Q: The target is a peptidylprolyl isomerase from a eukaryote, and the binder is a miniprotein.

Target sequence: MAAKFTKTVLEAGSGPLPQAKQFVTVAADLYLAEGNVGIWSTHKPSGFLFPANKPNPFTYQAGVGSVVPGWEEGVASMQVGEKARLQIPWQYAYGASGNPGFKIPPKADLIFEITVLSVK

Starting binder: NKELEKAKREDLKAYRLYVKAYGKYRDKSPYAAGELAFLFSMFEAGKMSFEEFLETHKKIVEEAENQ

The two are predicted to dock like this:
Amino acid sequence: MAAKFTKTVLEAGSGPLPQAKQFVTVAADLYLAEGNVGIWSTHKPSGFLFPANKPNPFTYQAGVGSVVPGWEEGVASMQVGEKARLQIPWQYAYGASGNPGFKIPPKADLIFEITVLSVK
Amino acid sequence: NKELEKAKREDLKAYRLYVKAYGKYRDKSPYAAGELAFLFSMFEAGKMSFEEFLETHKKIVEEAENQ
């Protein structure tokens, strides 16, 4: 069975690992691996509720099924402060169906560049 | 300017829809709550139109209600 993710550490962290039920805040860039197509970024939001030139980090509850399996397991391996690139096979992302609402095609392998900013 | 005011109204409406739905489903359906948060973050990152946001938001809520 293929691994749920492959991780390349880009910057070492020194804080704790996220635990189940904690809220994890990340800075992230998401790409479709094929073509390196950008899907999402927290670094430069463009809405009126947040400054357009400032990051808008993403917060979710870990270990409760709020994100896809490769994302969940990949971030569970990352210390606070760590930046890594996660390669997630489509079987552990959005699967054979993809997710048209998120502009993710069927069988899309994902690349996440993620920094774990905090847990609480 | 009419275009700017429309964009501000849409941004505020998206935020209010997201906050209300997230609060409703956070404990009942963590998967739906995660999708709602991600969708709103994609909208704020400029990755979809307001109409696309509304369509996907409605689908997530409907699936959560039918769960």

The structures here are computed, and the verdicts on binding come from interface scores on those predicted structures, not from measurement. Round 1 pairs L4I, on the binder's helix 1, with L39K, on helix 2. Is the pair predicted to make this binder a weaker binder of the target?

A: Yes, much weaker by prediction, so the starting design remains the best design so far. L4 has no steady contact with the target, but L39 lies against the target's F102. With both mutations, the model no longer settles on a docked arrangement. A likely reason is that K39 puts a charge where a greasy side chain met an aromatic ring, though the pair doesn't isolate it.

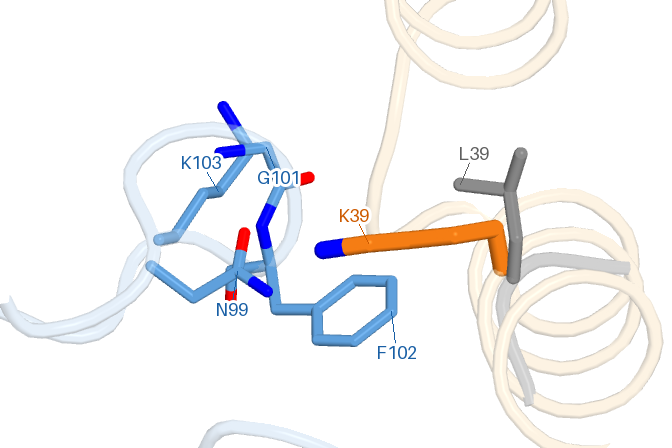
L39K laid onto the earlier design's pose, near target residues N99, G101, F102 and K103; the old side chain is gray, the new one orange and the target blue. Here and below, any dashes link polar atoms that lie close in one sampled model; the text counts only contacts that most of the models share.

Q: Round 2 makes E35L and A45M, both on helix 2. Is this variant expected to bind the target less well than the best design so far?

A: Yes, weaker binding is predicted, and the mutations are dropped. L35 still rests on F102, as E35 did. A45 only grazes the target, while M45 lies against W40, S41, T42 and P45, and its backbone hydrogen-bonds to S46. Elsewhere, D11 loses G47, F38 loses W71 and K47 loses I39. Perhaps the bulkier M45 costs the binder these contacts, but E35L could share the blame.

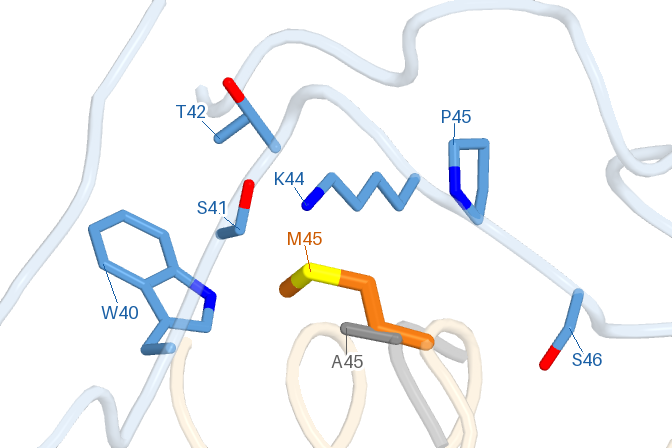
A45M, with target residues W40, S41, T42, K44, P45 and S46.

Q: Quick sanity check on round 3, F38Y with F40L, again on helix 2: predicted gain, loss or wash?

A: Loss, and a large one in the predictions; the starting design still leads. F38 sits among W40, F58, W71 and F102 of the target, and F40 lies against F50. The variant has no dependable docked pose, so there are no new contacts to compare. Y38 would bring a polar hydroxyl into a largely aromatic pocket, which may be the problem, but F40L also changes a contact residue.

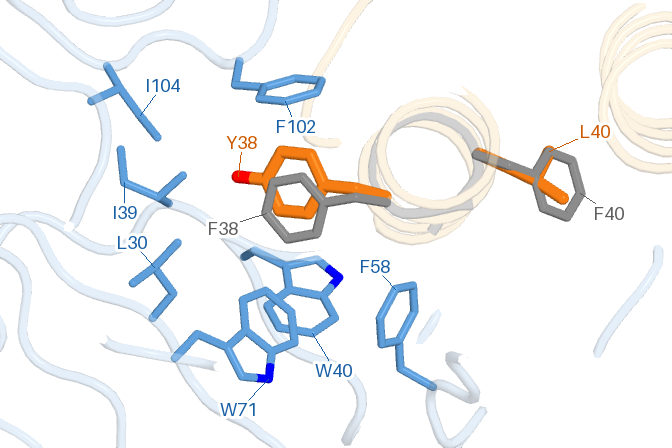
F38Y and F40L laid onto the earlier design's pose, with target residues including W40, F58, W71 and F102.

Q: Round 4 returns to two earlier positions with E35I and A45V. Is this combination predicted to make the binder a weaker binder of the target?

A: Yes, far weaker by prediction, and neither mutation is kept. E35 touches F102, and A45 just brushes W40, S41, P45 and S46. The variant's placement on the target can't be trusted. Both new side chains are branched next to the backbone, which tends to suit helices less well; that is a possible reason, not one the contacts can show.

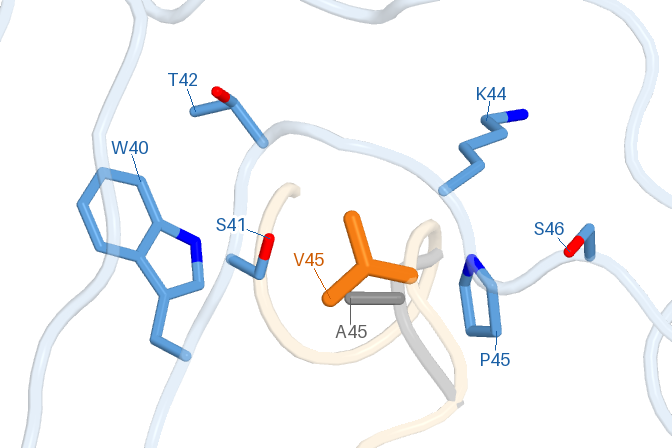
A45V, with target residues W40, S41, T42, K44, P45 and S46.

Q: In round 5, L12F changes helix 1 and G34Y changes helix 2. Is weaker binding predicted than from the best design so far?

A: Yes, much weaker binding is predicted, so the starting design stands. L12 makes only slight contact with L49, and G34 with S66. Once both are changed, the model finds no reliable way to dock the binder. Each mutation adds an aromatic ring, and G34Y adds it where there was no side chain at all, so crowding is a fair guess.

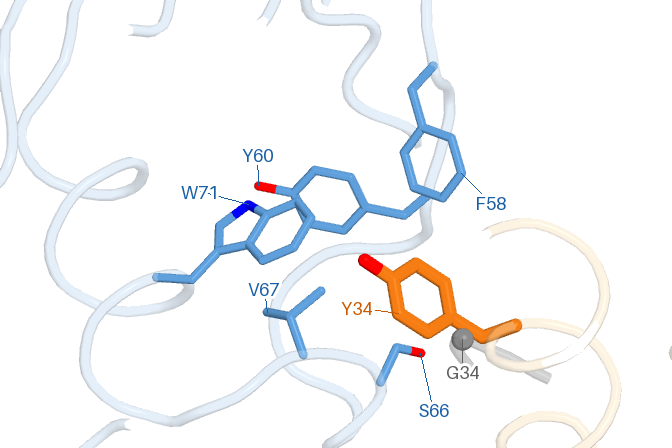
G34Y, with target residues F58, Y60, S66, V67 and W71.

Q: Quick sanity check on round 6, L12I with F38W: predicted gain, loss or wash?

A: Loss, again a large one by prediction, and nothing is carried forward. L12 barely meets L49, whereas F38 is surrounded by W40, F58, W71 and F102. The docked pose is lost in the model. W38 is larger than F38 and may not fit among those rings, but L12I came along with it.

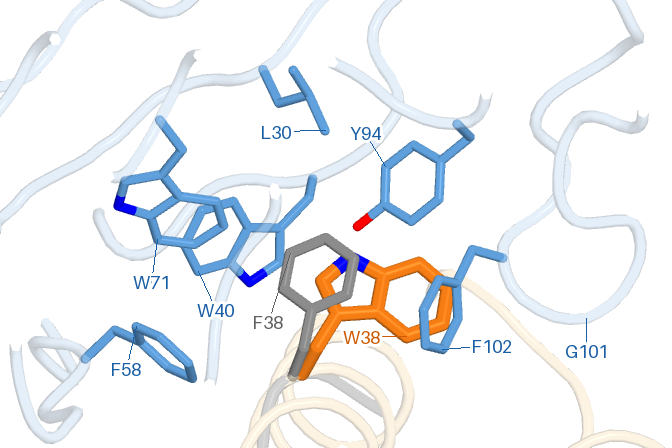
F38W laid onto the earlier design's pose, with target residues including W40, F58, W71 and F102.

Q: Round 7 tries D11L on helix 1 and A37F on helix 2. Is the pair predicted to make this binder a weaker binder of the target?

A: Yes, far weaker in the predictions, leaving the starting design in front. D11 touches G47, F48 and L49, and its side chain hydrogen-bonds to the backbone of F48 and L49. A37 is a small residue against F58. No credible complex comes out for the variant. L11 cannot make D11's hydrogen bonds, a plausible cause, though the much bulkier F37 may matter too.

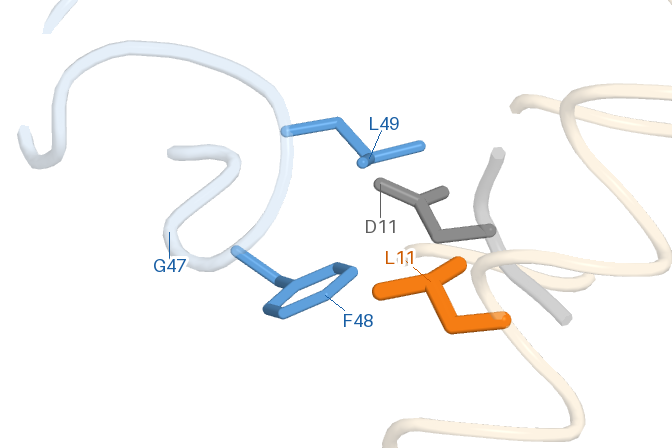
D11L, with target residues G47, F48 and L49.

Q: Round 8 combines F38W with E44D, both on helix 2. Is this variant predicted to bind less well than the best design so far?

A: Yes, much weaker binding is predicted, and both mutations are discarded. F38 fills the same aromatic pocket as before, while E44 lies against F50 and pairs backbone to backbone with S46 and G47. The variant's pose is too uncertain to read. The size of W38 is again suspect, since F38W has now failed in the model with two different partners.

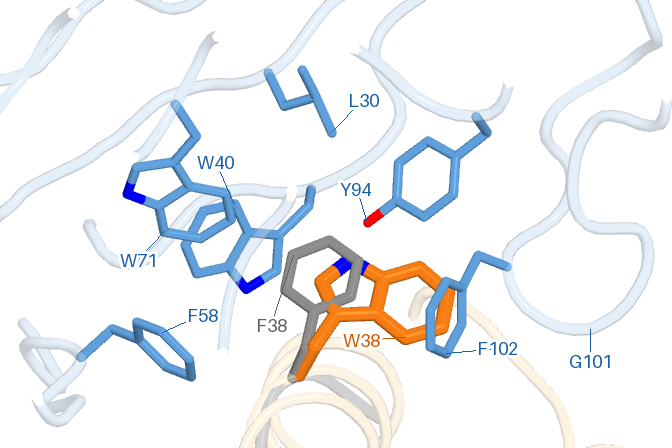
F38W laid onto the earlier design's pose, with target residues including W40, F58, W71 and F102.

Q: Quick sanity check on round 9, R26F on helix 1 with S41L on helix 2: predicted gain, loss or wash?

A: Loss, and a large one by prediction; the starting design is still the one to beat. R26 hardly reaches F23. S41 hydrogen-bonds to W40 and lies against W40 and F58. The variant gives no stable docking. L41 can't replace that hydrogen bond and is bulkier, which may explain the result, though R26F isn't ruled out.

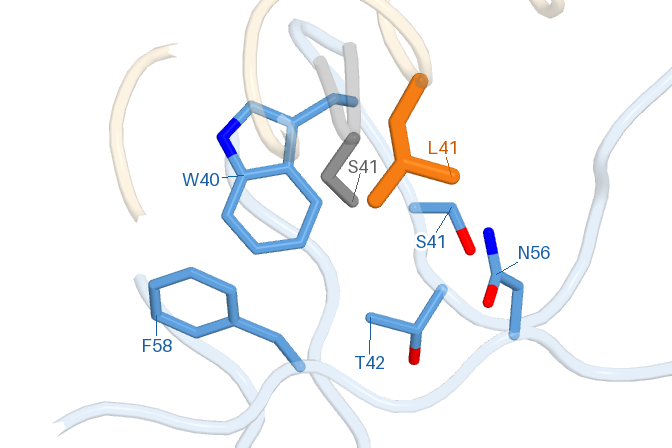
S41L, with target residues W40, S41, T42, N56 and F58.

Q: Round 10 puts D11F together with F38Y. Is this predicted to make the binder a weaker binder of the target?

A: Yes, far weaker by prediction, so neither is adopted. D11 holds the backbone of F48 and L49 through its side chain, and F38 sits in the aromatic pocket. The docked arrangement falls apart in the model. F11 loses the acid's hydrogen bonds and Y38 adds a polar group among the rings; either could be responsible.

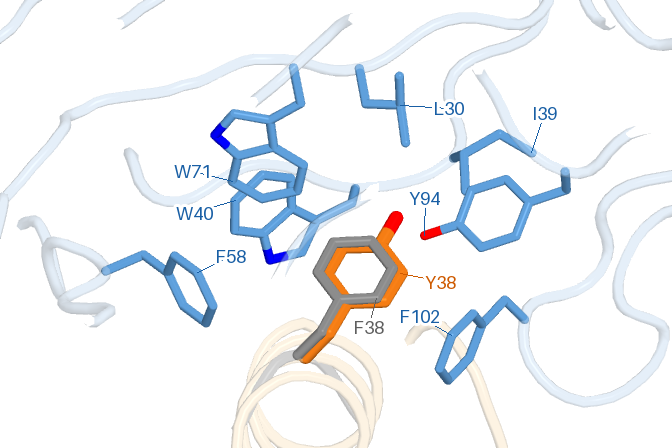
F38Y laid onto the earlier design's pose, with target residues including W40, F58, W71 and F102.

Q: Round 11 makes L39Y on helix 2 and E52D on helix 3. Is weaker binding expected than from the best design so far?

A: Yes, much weaker binding is predicted, and the starting design holds its place. L39 rests on F102, and E52 forms a salt bridge with K103. The model gives no trustworthy pose for the variant. Y39 may be too large for its spot, while D52 keeps the charge on a shorter side chain; the pair can't separate the two.

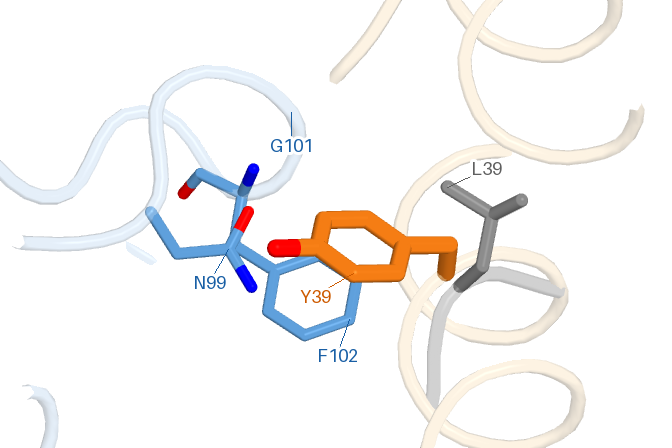
L39Y laid onto the earlier design's pose, with target residues N99, G101 and F102.

Q: Quick sanity check on round 12, A45S at the end of helix 2 with K47D in the loop after it: predicted gain, loss or wash?

A: Gain by prediction, and this variant becomes the best design so far. S45 still only skims the target. D47 keeps K47's contacts with I39 and W40, and adds a salt bridge with K44, a side-chain hydrogen bond to the backbone of S41 and a backbone hydrogen bond to K103. Helix 1 gives up some contacts, including D11's with G47. The likely benefit is a negative charge near the target's lysines, where K47 was positive.

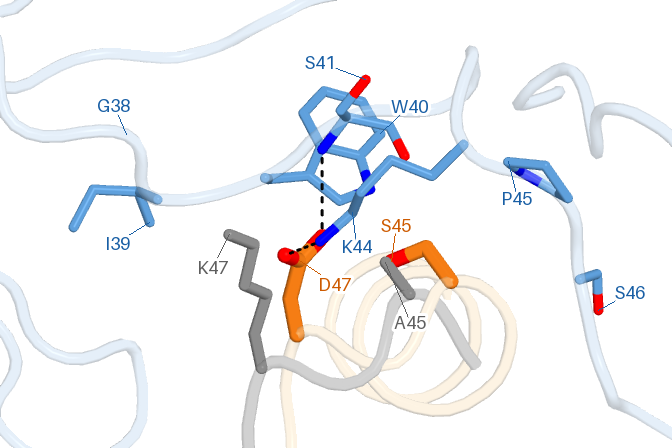
K47D and A45S, with target residues G38, I39, W40, S41, K44, P45 and S46.

Q: Starting from that design, round 13 adds K8E on helix 1 and M48Y in the loop. Is the pair predicted to make this binder a weaker binder of the target?

A: Yes, far weaker in the predictions, so the round 12 design stays in front. Residue 8 has no steady contact either way. M48 only brushes G101 and K103, whereas Y48 lies against K103 and its side chain hydrogen-bonds to the backbone of G101 and F102. Next door, D47 loses I39 and W40. That may contribute, but the contacts don't account for so large a drop.

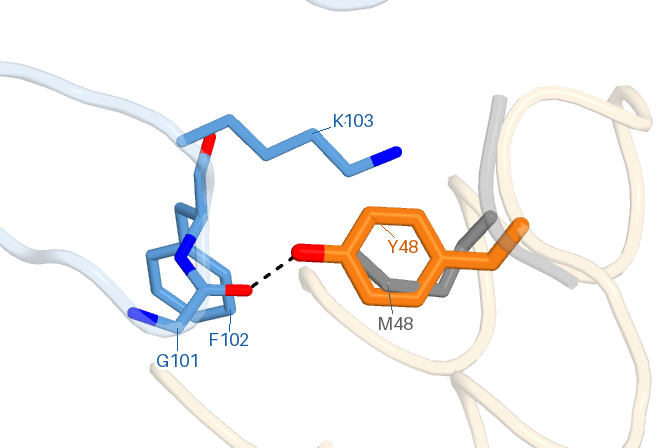
M48Y, with target residues G101, F102 and K103.

Q: Round 14 tries A7E on helix 1 and P30R at the start of helix 2. Is this variant predicted to bind less well than the best design so far?

A: No, comparable binding is predicted, and the best design so far is left unchanged. A7 has no steady contact, while E7 touches G47 and hydrogen-bonds to the backbone of F48. R30 keeps P30's contact with V64 and adds a hydrogen bond to Q61. Against that, D47 loses its salt bridge with K44, which may cancel the gains.

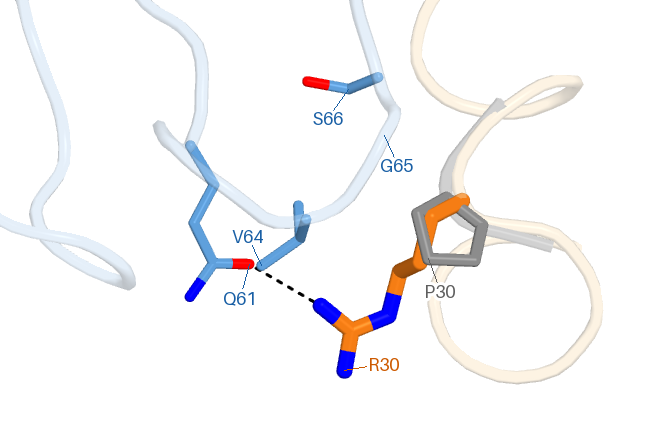
P30R, with target residues Q61, V64, G65 and S66.

Q: Quick sanity check on round 15, L4K with S41L: predicted gain, loss or wash?

A: Loss, a large one by prediction, and the round 12 design still leads. L4 makes no steady contact, but S41 hydrogen-bonds to W40 and touches F58. The variant can't be placed on the target with any confidence. As in the earlier S41L round, swapping a small polar residue for a bulkier greasy one is the likelier trouble, though L4K is not cleared.

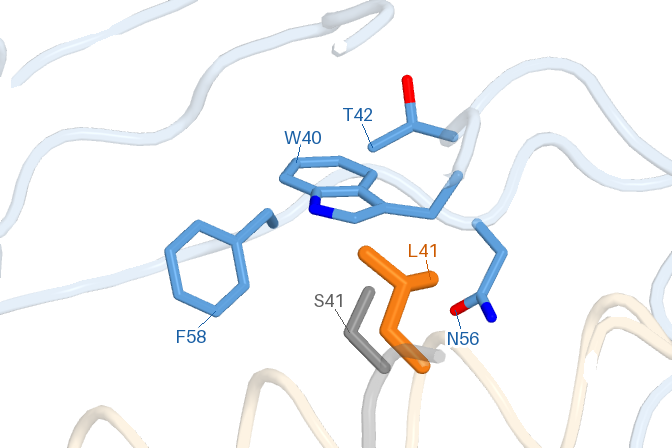
S41L, with target residues W40, T42, N56 and F58.

Q: Round 16 makes D11E on helix 1 and L39A on helix 2. Is this predicted to make the binder a weaker binder of the target?

A: No, a stronger one by prediction, and both mutations are carried forward. D11 touches F48 and L49 and hydrogen-bonds to the backbone of L49. E11 spans G47 to F50, with side-chain hydrogen bonds to the backbone of F48, L49 and F50. A39 barely meets F102, so a contact is given up there. The likely help is E11's extra length with the same charge, but the effect of L39A alone is unknown.

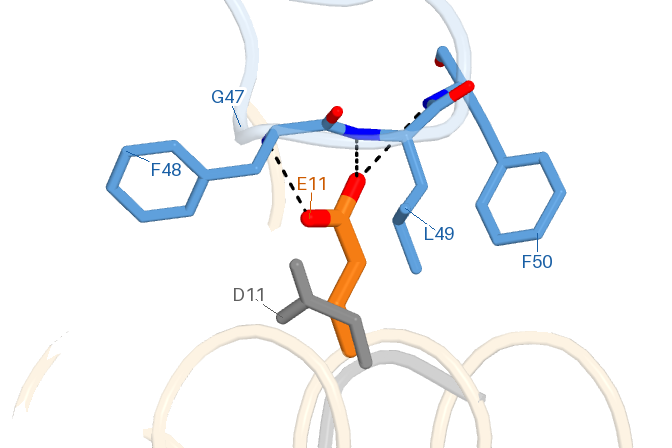
D11E, with target residues G47, F48, L49 and F50.

Q: Building on that, round 17 makes Y31K and F38L, both on helix 2. Is weaker binding predicted than from the best design so far?

A: No, better binding is predicted, and this variant takes over as the best design so far. K31 grazes G65 and S66 just as Y31 did. L38 keeps F38's contacts with W40, F58 and F102, while E35 loses a hydrogen bond to N99. The contacts don't explain the gain. L38 is smaller yet still greasy, so it may simply sit more easily in the pocket.

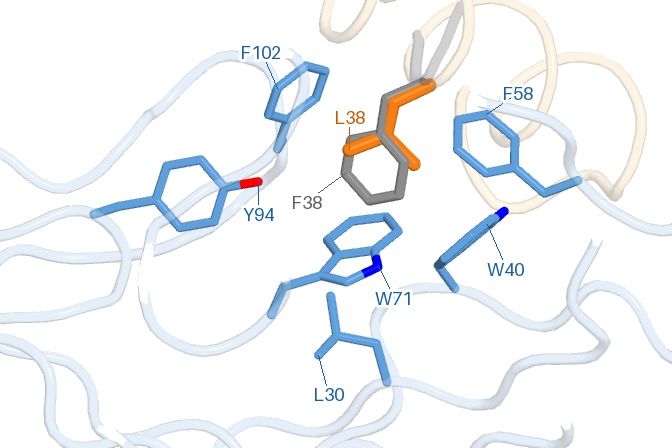
F38L, with target residues L30, W40, F58, W71, Y94 and F102.

Q: Quick sanity check on round 18, K31H with E44Y: predicted gain, loss or wash?

A: Loss by prediction, and the mutations are not kept. H31 grazes the same two residues as K31. E44 hydrogen-bonds to S46 and pairs backbone to backbone with G47. Y44 touches S46, G47, F50 and N56, and its side chain hydrogen-bonds to the backbone of F50 and P51. That looks richer, so the contacts don't explain the decline.

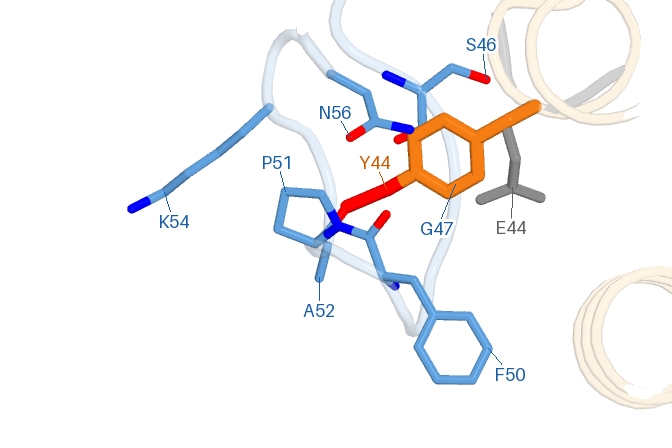
E44Y, with target residues S46, G47, F50, P51, A52, K54 and N56.

Q: Which design is the overall best, then?

A: The one from round 17, predicted to bind far better than the start. It carries D11E, Y31K, F38L, L39A, A45S and K47D.

Final binder: NKELEKAKREELKAYRLYVKAYGKYRDKSPKAAGELALAFSMFESGDMSFEEFLETHKKIVEEAENQ

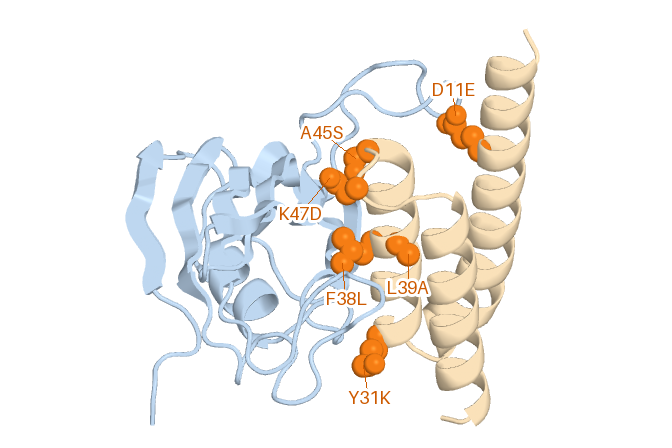
The whole final complex, with the target pale blue, the binder pale orange and the side chains that differ from the start shown as orange spheres.

Q: What does this target want from a binder?

A: The predictions favor an acid at position 11, facing the target's G47 to F50 stretch. Glutamate came with a gain, while leucine and phenylalanine came with large losses, always alongside a second mutation.

At 38, among W40, F58 and F102, they favor a greasy side chain of modest size. Leucine was in a winning pair, while tyrosine and tryptophan each lost twice. Next to it, 39 seems to tolerate a small alanine near F102, but lysine and tyrosine were both in losing pairs. At 41, a small polar serine that hydrogen-bonds to W40 looks worth keeping, since leucine lost with two different partners.

At 47, near K44 and K103, an acid is favored over lysine, although A45S came with it. Position 45 itself is best kept small: serine was in a gain, methionine and valine in losses. E44 and E52, the latter paired with K103, are safest left alone, though neither was tested by itself.

What to avoid is bulk or misplaced polarity in the aromatic pocket, and the loss of the acid at 11. Added contacts are no guarantee either: Y48 and Y44 both gained them in variants predicted to bind worse.